Side-chain replacements in an antibody Fv against a pneumococcal glycosyl transferase

The target was a family 2 glycosyl transferase from Streptococcus pneumoniae, possibly a single domain of it.

Target sequence: MSELISVVVPIYNTGKYLVECVEHILKQTYQNIEIILVDDGSTDNSGEICDAFMMQDNRVRVLHQENKGGQHKLKIWGLV

Starting Fv, with heavy (HC) and light (LC) chains each numbered sequentially: VH: EVQLQQSGPGLVKPSQTLSLTCAISGDSISSNRYRWNWIRQSPSRGLEWLGRTFYRSYWRNDYAVSVKSRITINPDTSKNQFSLQLNSVTPEDTAVYYCARGSIFIDGRKFAPYIDVWGQGTMVTVSS VL: QAVVTQPASVSGSPGQSITISCTGTSSDVGFYNAVSWYQQHPGKAPKLIIYEDKPADSGISYRFSGSKSGNTASLTISGLQAEDEANYYCSSFFKDYSFGGGTKVTVL

All structures and binding effects described here were computed, and none was measured experimentally.

(1) HC R56A was predicted to leave binding about the same as in the starting design, which remained the reference. This CDR-H2 arginine had formed salt bridges with target E48 and D51 and rested against H64, whereas alanine only grazed D51 and H64. New contacts from HC Y58 and R60 to target H64 may have offset the loss.

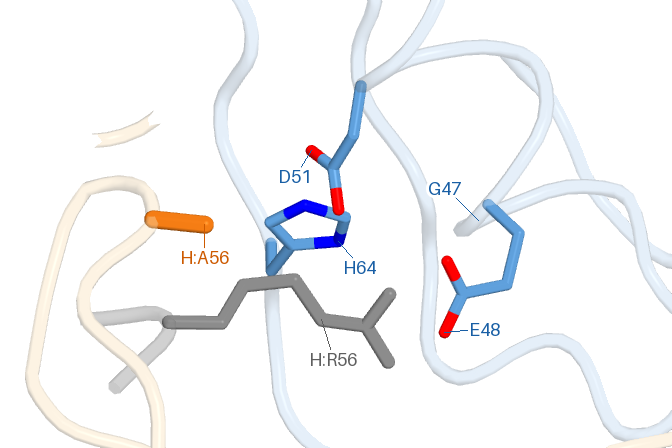
HC R56A is shown with the old side chain in gray, the new one in orange, and target G47, E48, D51 and H64 in blue. The close-ups each come from a single predicted structure, whose polar contacts are dashed; the description keeps to bonds found in a majority of the models.

(2) The calculation was indifferent to LC Y32K. In CDR-L1, tyrosine had lain against target G15, N45 and I49, while lysine met target K16, bringing like charges together. HC F111 and LC K95 lost contacts with target N45, but HC R56 and I104 gained packing on target G47 and D51, respectively, perhaps in compensation.

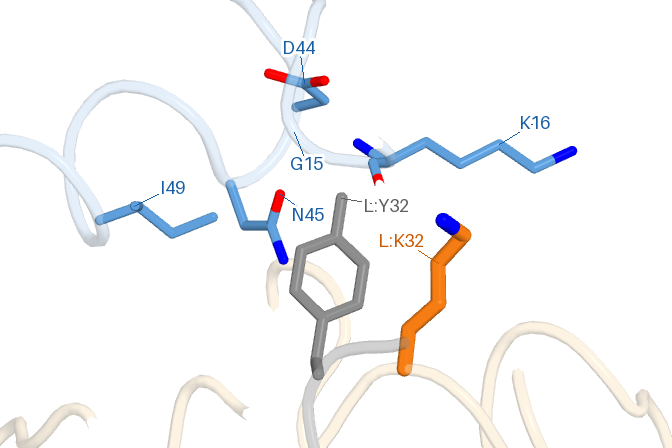
LC Y32K is shown beside target G15, K16, D44, N45 and I49.

(3) HC F111Y was predicted to weaken binding. The CDR-H3 phenylalanine had nestled among target N45, E48, I49 and A52. An added hydroxyl may be hard to accommodate there, although the mutant could not be placed reliably enough to show this.

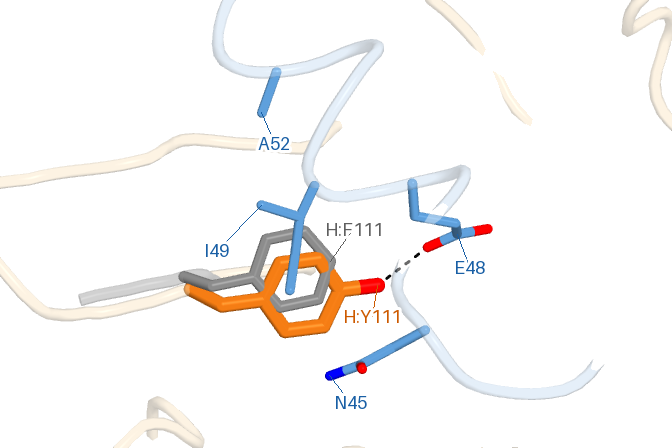
HC F111Y appears with target N45, E48, I49 and A52.

(4) HC R35L made little difference to predicted binding. Leucine gave up the salt bridges from CDR-H1 to target E48 and D51 and found no lasting contact, while HC R52 lost its bridge to E48 and HC R56 its bridge to D51. LC K95 now paired with target E48, suggesting that another cation could partly stand in.

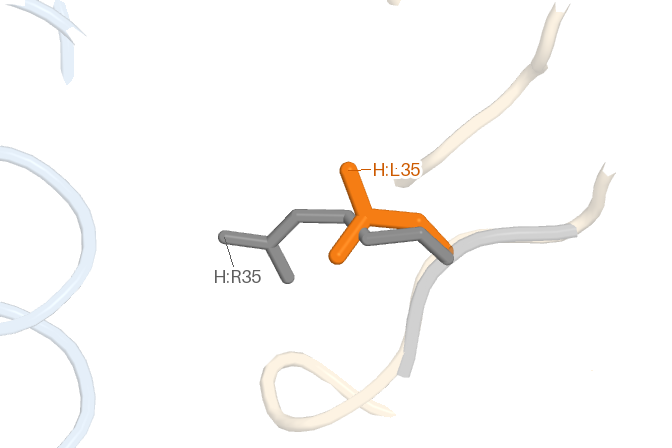
HC R35L is shown with the old binder laid onto the new pose and no target residue near enough to draw.

(5) LC F94Y was neither favored nor disfavored by the calculation, so the starting design was still the reference. This CDR-L3 residue brushed target N45 as phenylalanine, and D44 and N45 as tyrosine, probably too lightly for the hydroxyl to matter.

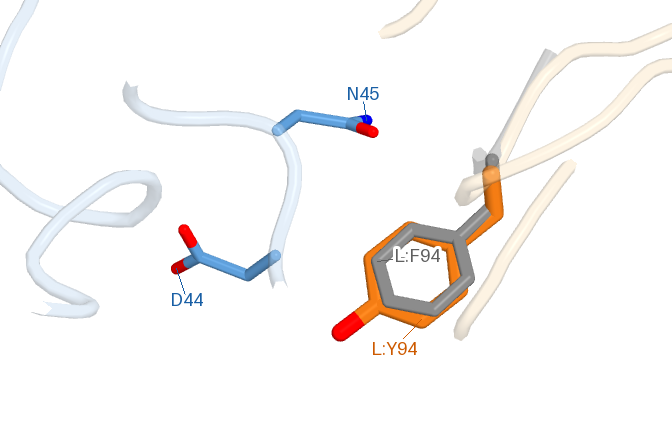
LC F94Y is drawn with target D44 and N45.

(6) HC I104P was predicted to strengthen binding, and the mutant became the reference. Isoleucine had leaned on target A52, whereas proline lay against E48 and M55 along the same helix. LC K95 lost a backbone hydrogen bond to target N45. The compact proline ring may have fitted the helical surface better, or restrained CDR-H3 in a suitable shape.

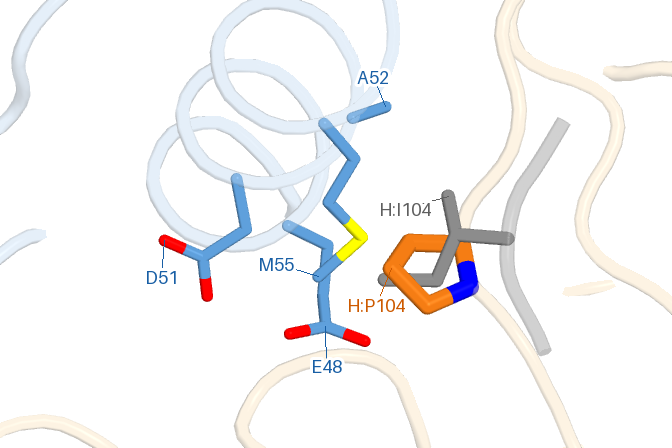
HC I104P is shown against target E48, D51, A52 and M55.

(7) HC N32Y+F54W+P104V was strongly disfavored by the calculation. HC N32 in CDR-H1 had only skimmed target M54 and M55, as had HC F54 in CDR-H2 at target E48, while the proline had packed against E48 and M55. No dependable pose emerged. Crowding by the larger aromatics and loss of the proline were both plausible causes, but they could not be separated.

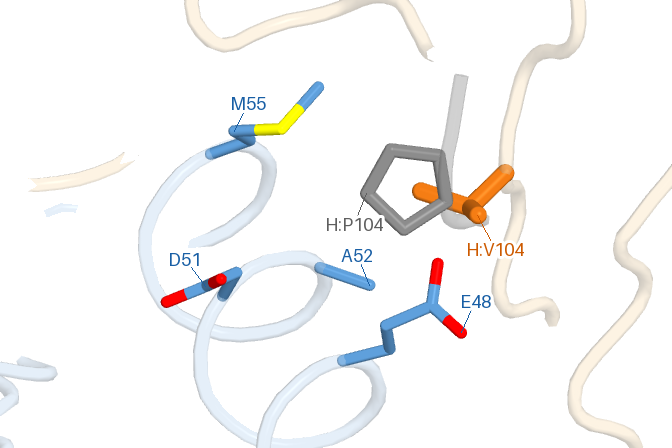
HC P104V is shown with target E48, D51, A52 and M55.

(8) Predicted binding was essentially unchanged by HC F105L. The CDR-H3 phenylalanine had rested on target Q56, and leucine made only glancing contact with A52 and Q56. The aromatic packing thus seemed to contribute little, though the reference kept it.

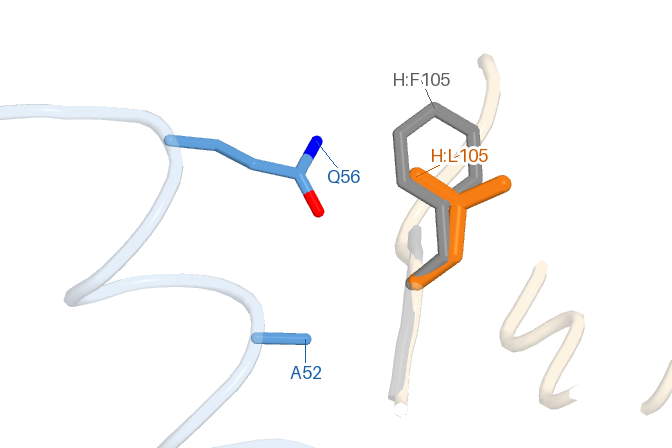
HC F105L appears beside target A52 and Q56.

(9) The calculation disfavored HC R33D. The CDR-H1 arginine had packed against target M55, but aspartate held no stable contact and the pose shifted. CDR-H2 gained contacts with target D39, H64 and Q65, while HC R35, P104 and F105 lost theirs with target D51, M55 and Q56, respectively. A short, negative side chain probably could not reach the methionine and may have been repelled by the acidic helix.

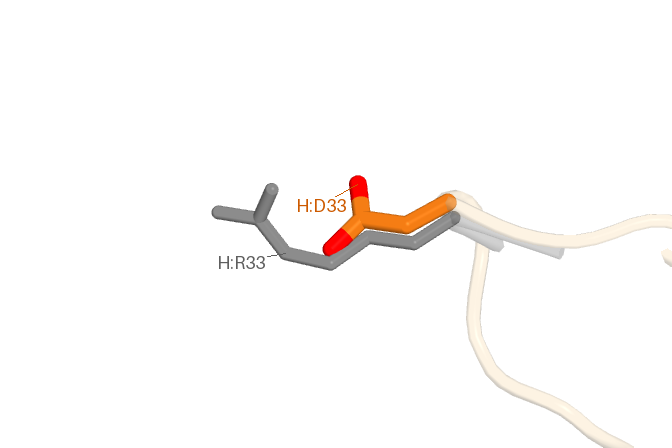
HC R33D is shown with the old binder superposed on the new pose, without any target residue close enough to draw.

(10) HC F54L+P104K + LC F94Y was predicted to weaken binding greatly. The proline had sat against target E48 and M55, while HC F54 lay at the fringe of target E48 and LC F94 at that of D44 and N45. The mutant could not be positioned with confidence. Because LC F94Y alone had been neutral in the starting design, the HC replacements were the likelier causes, though neither was isolated.

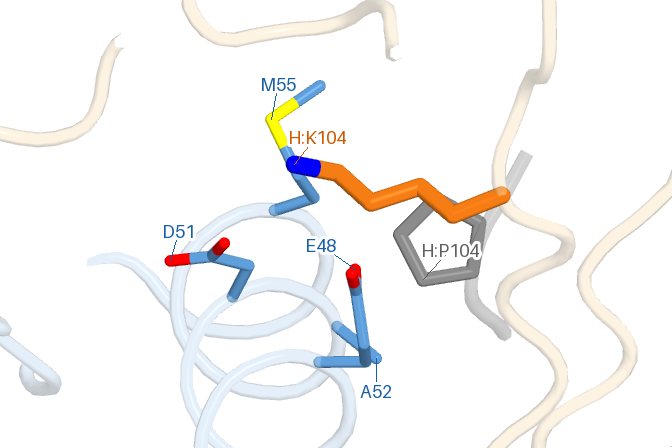
HC P104K is drawn with target E48, D51, A52 and M55.

(11) LC F93Y was favored by the calculation and was carried forward with HC I104P. In CDR-L3, phenylalanine had packed against target N45 and E48, and tyrosine kept only the N45 contact. A hydroxyl might suit these polar surroundings, but the contacts did not explain the gain.

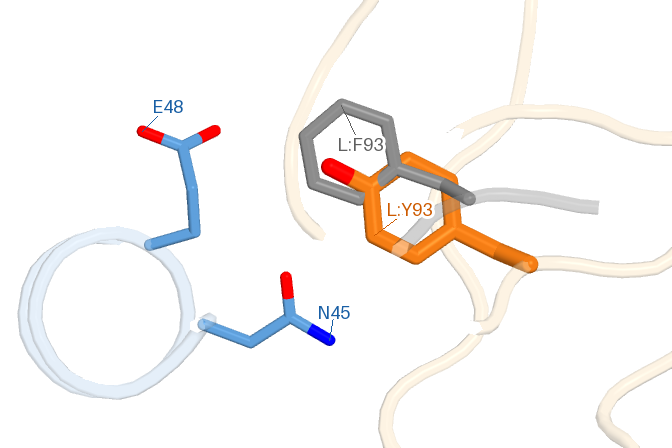
LC F93Y is shown next to target N45 and E48.

(12) Weaker binding was predicted for HC P104F. Proline in the reference touched target E48, A52 and M55, of which phenylalanine retained only E48. HC R35 and R56 lost their salt bridges to target E48, although LC Y93 gained hydrogen bonds to target N45 and E48. The bulky ring, or a freer backbone, may have disturbed the fit against the helix.

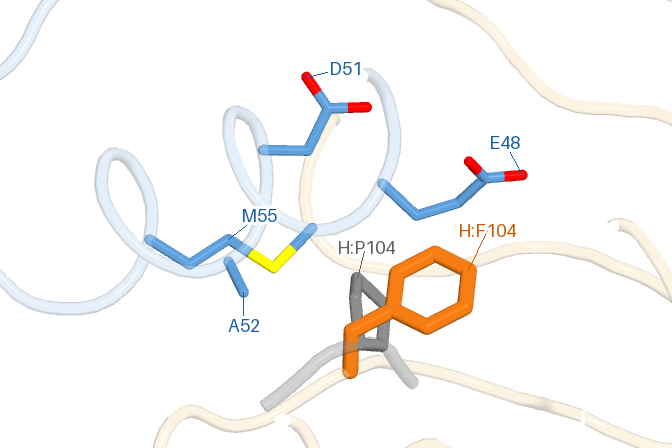
HC P104F appears with target E48, D51, A52 and M55.

(13) LC G30F had no appreciable effect on computed binding and was not retained. Neither glycine nor phenylalanine engaged the target steadily from this CDR-L1 position, so the added hydrophobic surface apparently had nothing to pack against.

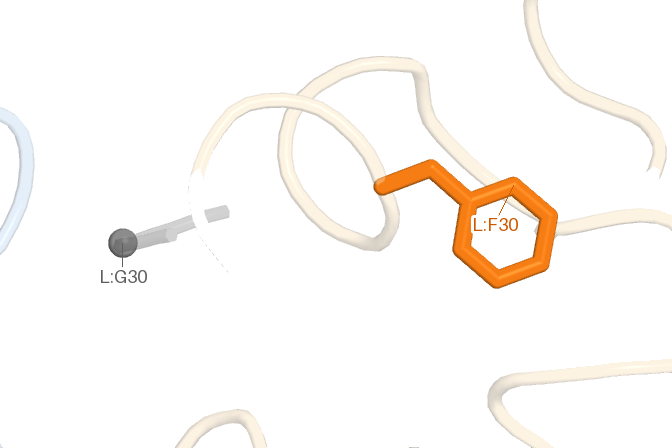
LC G30F is shown with the old binder overlaid on the new pose and no target residue within drawing distance.

(14) HC Y58S+R109G + LC F94A was predicted to strengthen binding, and all three replacements entered the reference. HC 58 in CDR-H2 had no persistent contact before or after. In CDR-H3, HC R109 had grazed target V19, and glycine grazed V19 and E23. At LC 94, a backbone hydrogen bond to target N45 gave way to a faint contact. Smaller side chains may have eased crowding at the rim, but the contacts offered no clear explanation, and no single replacement could be credited.

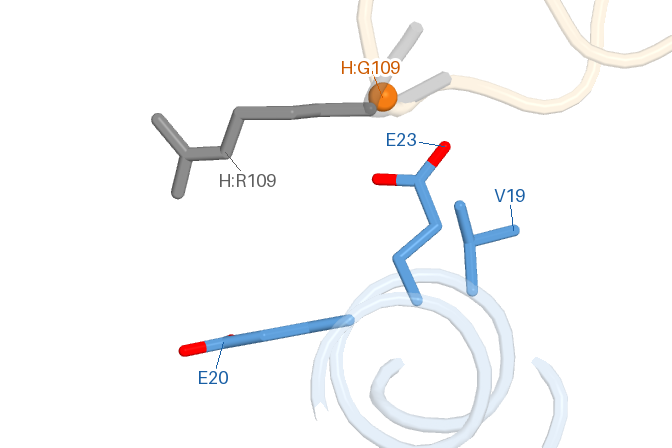
HC R109G is shown near target V19, E20 and E23.

(15) HC P104F+A112Y + LC K95G was disfavored by the calculation. Packing at HC 104 again shrank from target E48, A52 and M55 to E48 alone. HC 112 in CDR-H3 made no steady contact in either form, and LC 95 in CDR-L3 lost a light touch on target T43. New hydrogen bonds reached target E23, N45 and E48, but HC R35 and R56 lost their bridges to E48, and HC F105 left target Q56. The pattern resembled mutant 12, without isolating a cause.

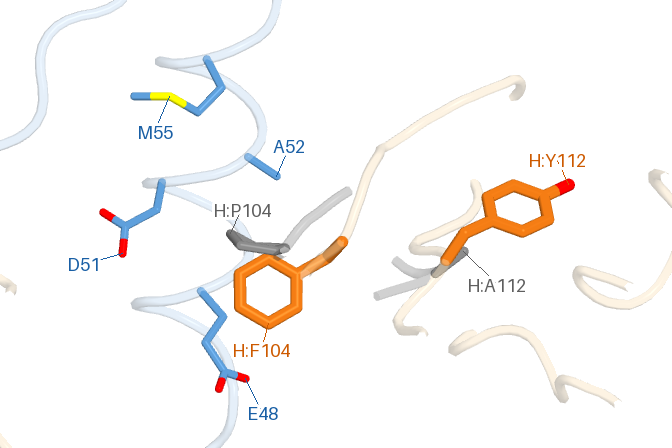
HC P104F+A112Y is drawn with target E48, D51, A52 and M55.

(16) With LC G30E, predicted binding stayed about level and the reference was unchanged. Although glutamate could in principle pair with target K16, it formed no lasting contact, just as glycine had formed none.

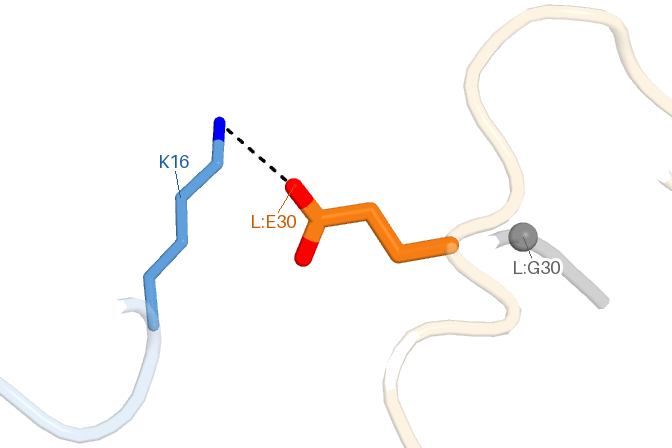
LC G30E is shown with target K16.

(17) HC P104F, now made alone in the reference from mutant 14, was predicted to weaken binding greatly. Phenylalanine lay against target D51, A52 and M55, where proline had met E48, A52 and M55. HC R56 lost its salt bridge to target E48, while LC Y93 gained packing and a hydrogen bond there. Since HC R56A had been tolerated earlier, poorer loop fit seemed a likelier cause than that bridge alone. The contacts did not explain why the penalty was larger than before.

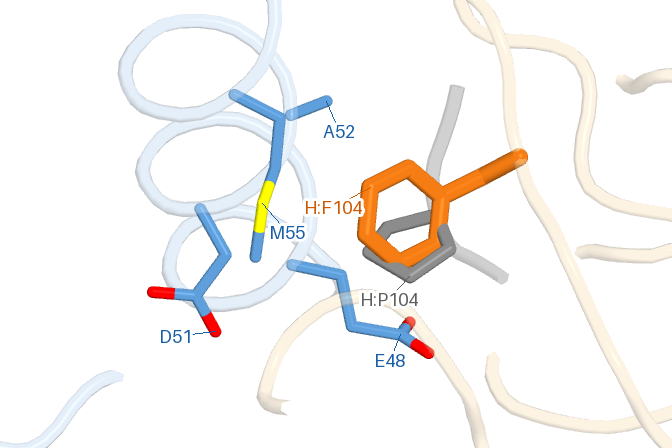
HC P104F is shown against target E48, D51, A52 and M55.

The best design overall was mutant 14, which carried HC Y58S+I104P+R109G + LC F93Y+F94A. The calculation favored it over the starting design by a large margin, and its interface was predicted with moderate confidence.

Final sequences: VH: EVQLQQSGPGLVKPSQTLSLTCAISGDSISSNRYRWNWIRQSPSRGLEWLGRTFYRSSWRNDYAVSVKSRITINPDTSKNQFSLQLNSVTPEDTAVYYCARGSPFIDGGKFAPYIDVWGQGTMVTVSS VL: QAVVTQPASVSGSPGQSITISCTGTSSDVGFYNAVSWYQQHPGKAPKLIIYEDKPADSGISYRFSGSKSGNTASLTISGLQAEDEANYYCSSYAKDYSFGGGTKVTVL

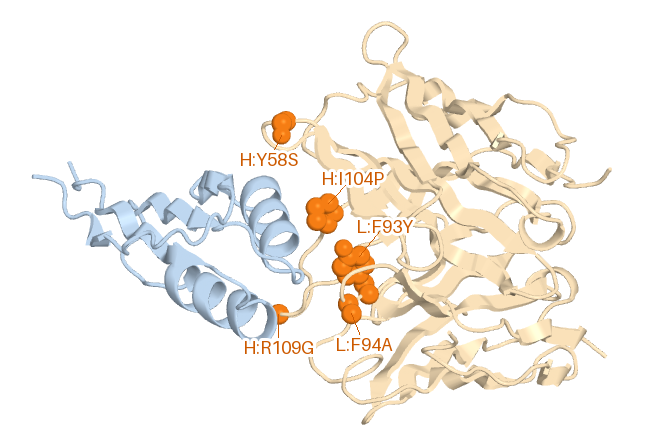
The whole final complex is shown with the target in pale blue, the binder in pale orange, and side chains that differ from the start as orange spheres.

Taken together, the predictions favored a binder that laid nonpolar CDR-H3 side chains along the target helix from G47 to Q56. The clearest preference was for compact, rigid proline at HC 104, against target E48, A52 and M55. Phenylalanine was preferred to tyrosine at HC 111, beside target N45, E48 and I49. HC I106 covered target V19, A52 and F53 and made a backbone hydrogen bond to Q56, but it was never varied.

Around this core, the modelled interface was basic. HC R35, R52 and R56 paired with target E48, with R35 and R56 also reaching D51, although either of those two could be replaced singly in the starting design. At HC 33, arginine lying against target M55 was preferred to aspartate. On the light chain, tyrosine was favored over phenylalanine at LC 93 for unclear reasons, and LC Y32 engaged target G15, K16 and N45, though lysine had been tolerated there.

Small residues at HC 58, HC 109 and LC 94 were favored as a group, while bulk or negative charge at LC 30 brought no predicted benefit. The changes to avoid, according to the predictions, were aspartate at HC 33, tyrosine at HC 111 and, most consistently, a bulky phenylalanine in place of the proline at HC 104.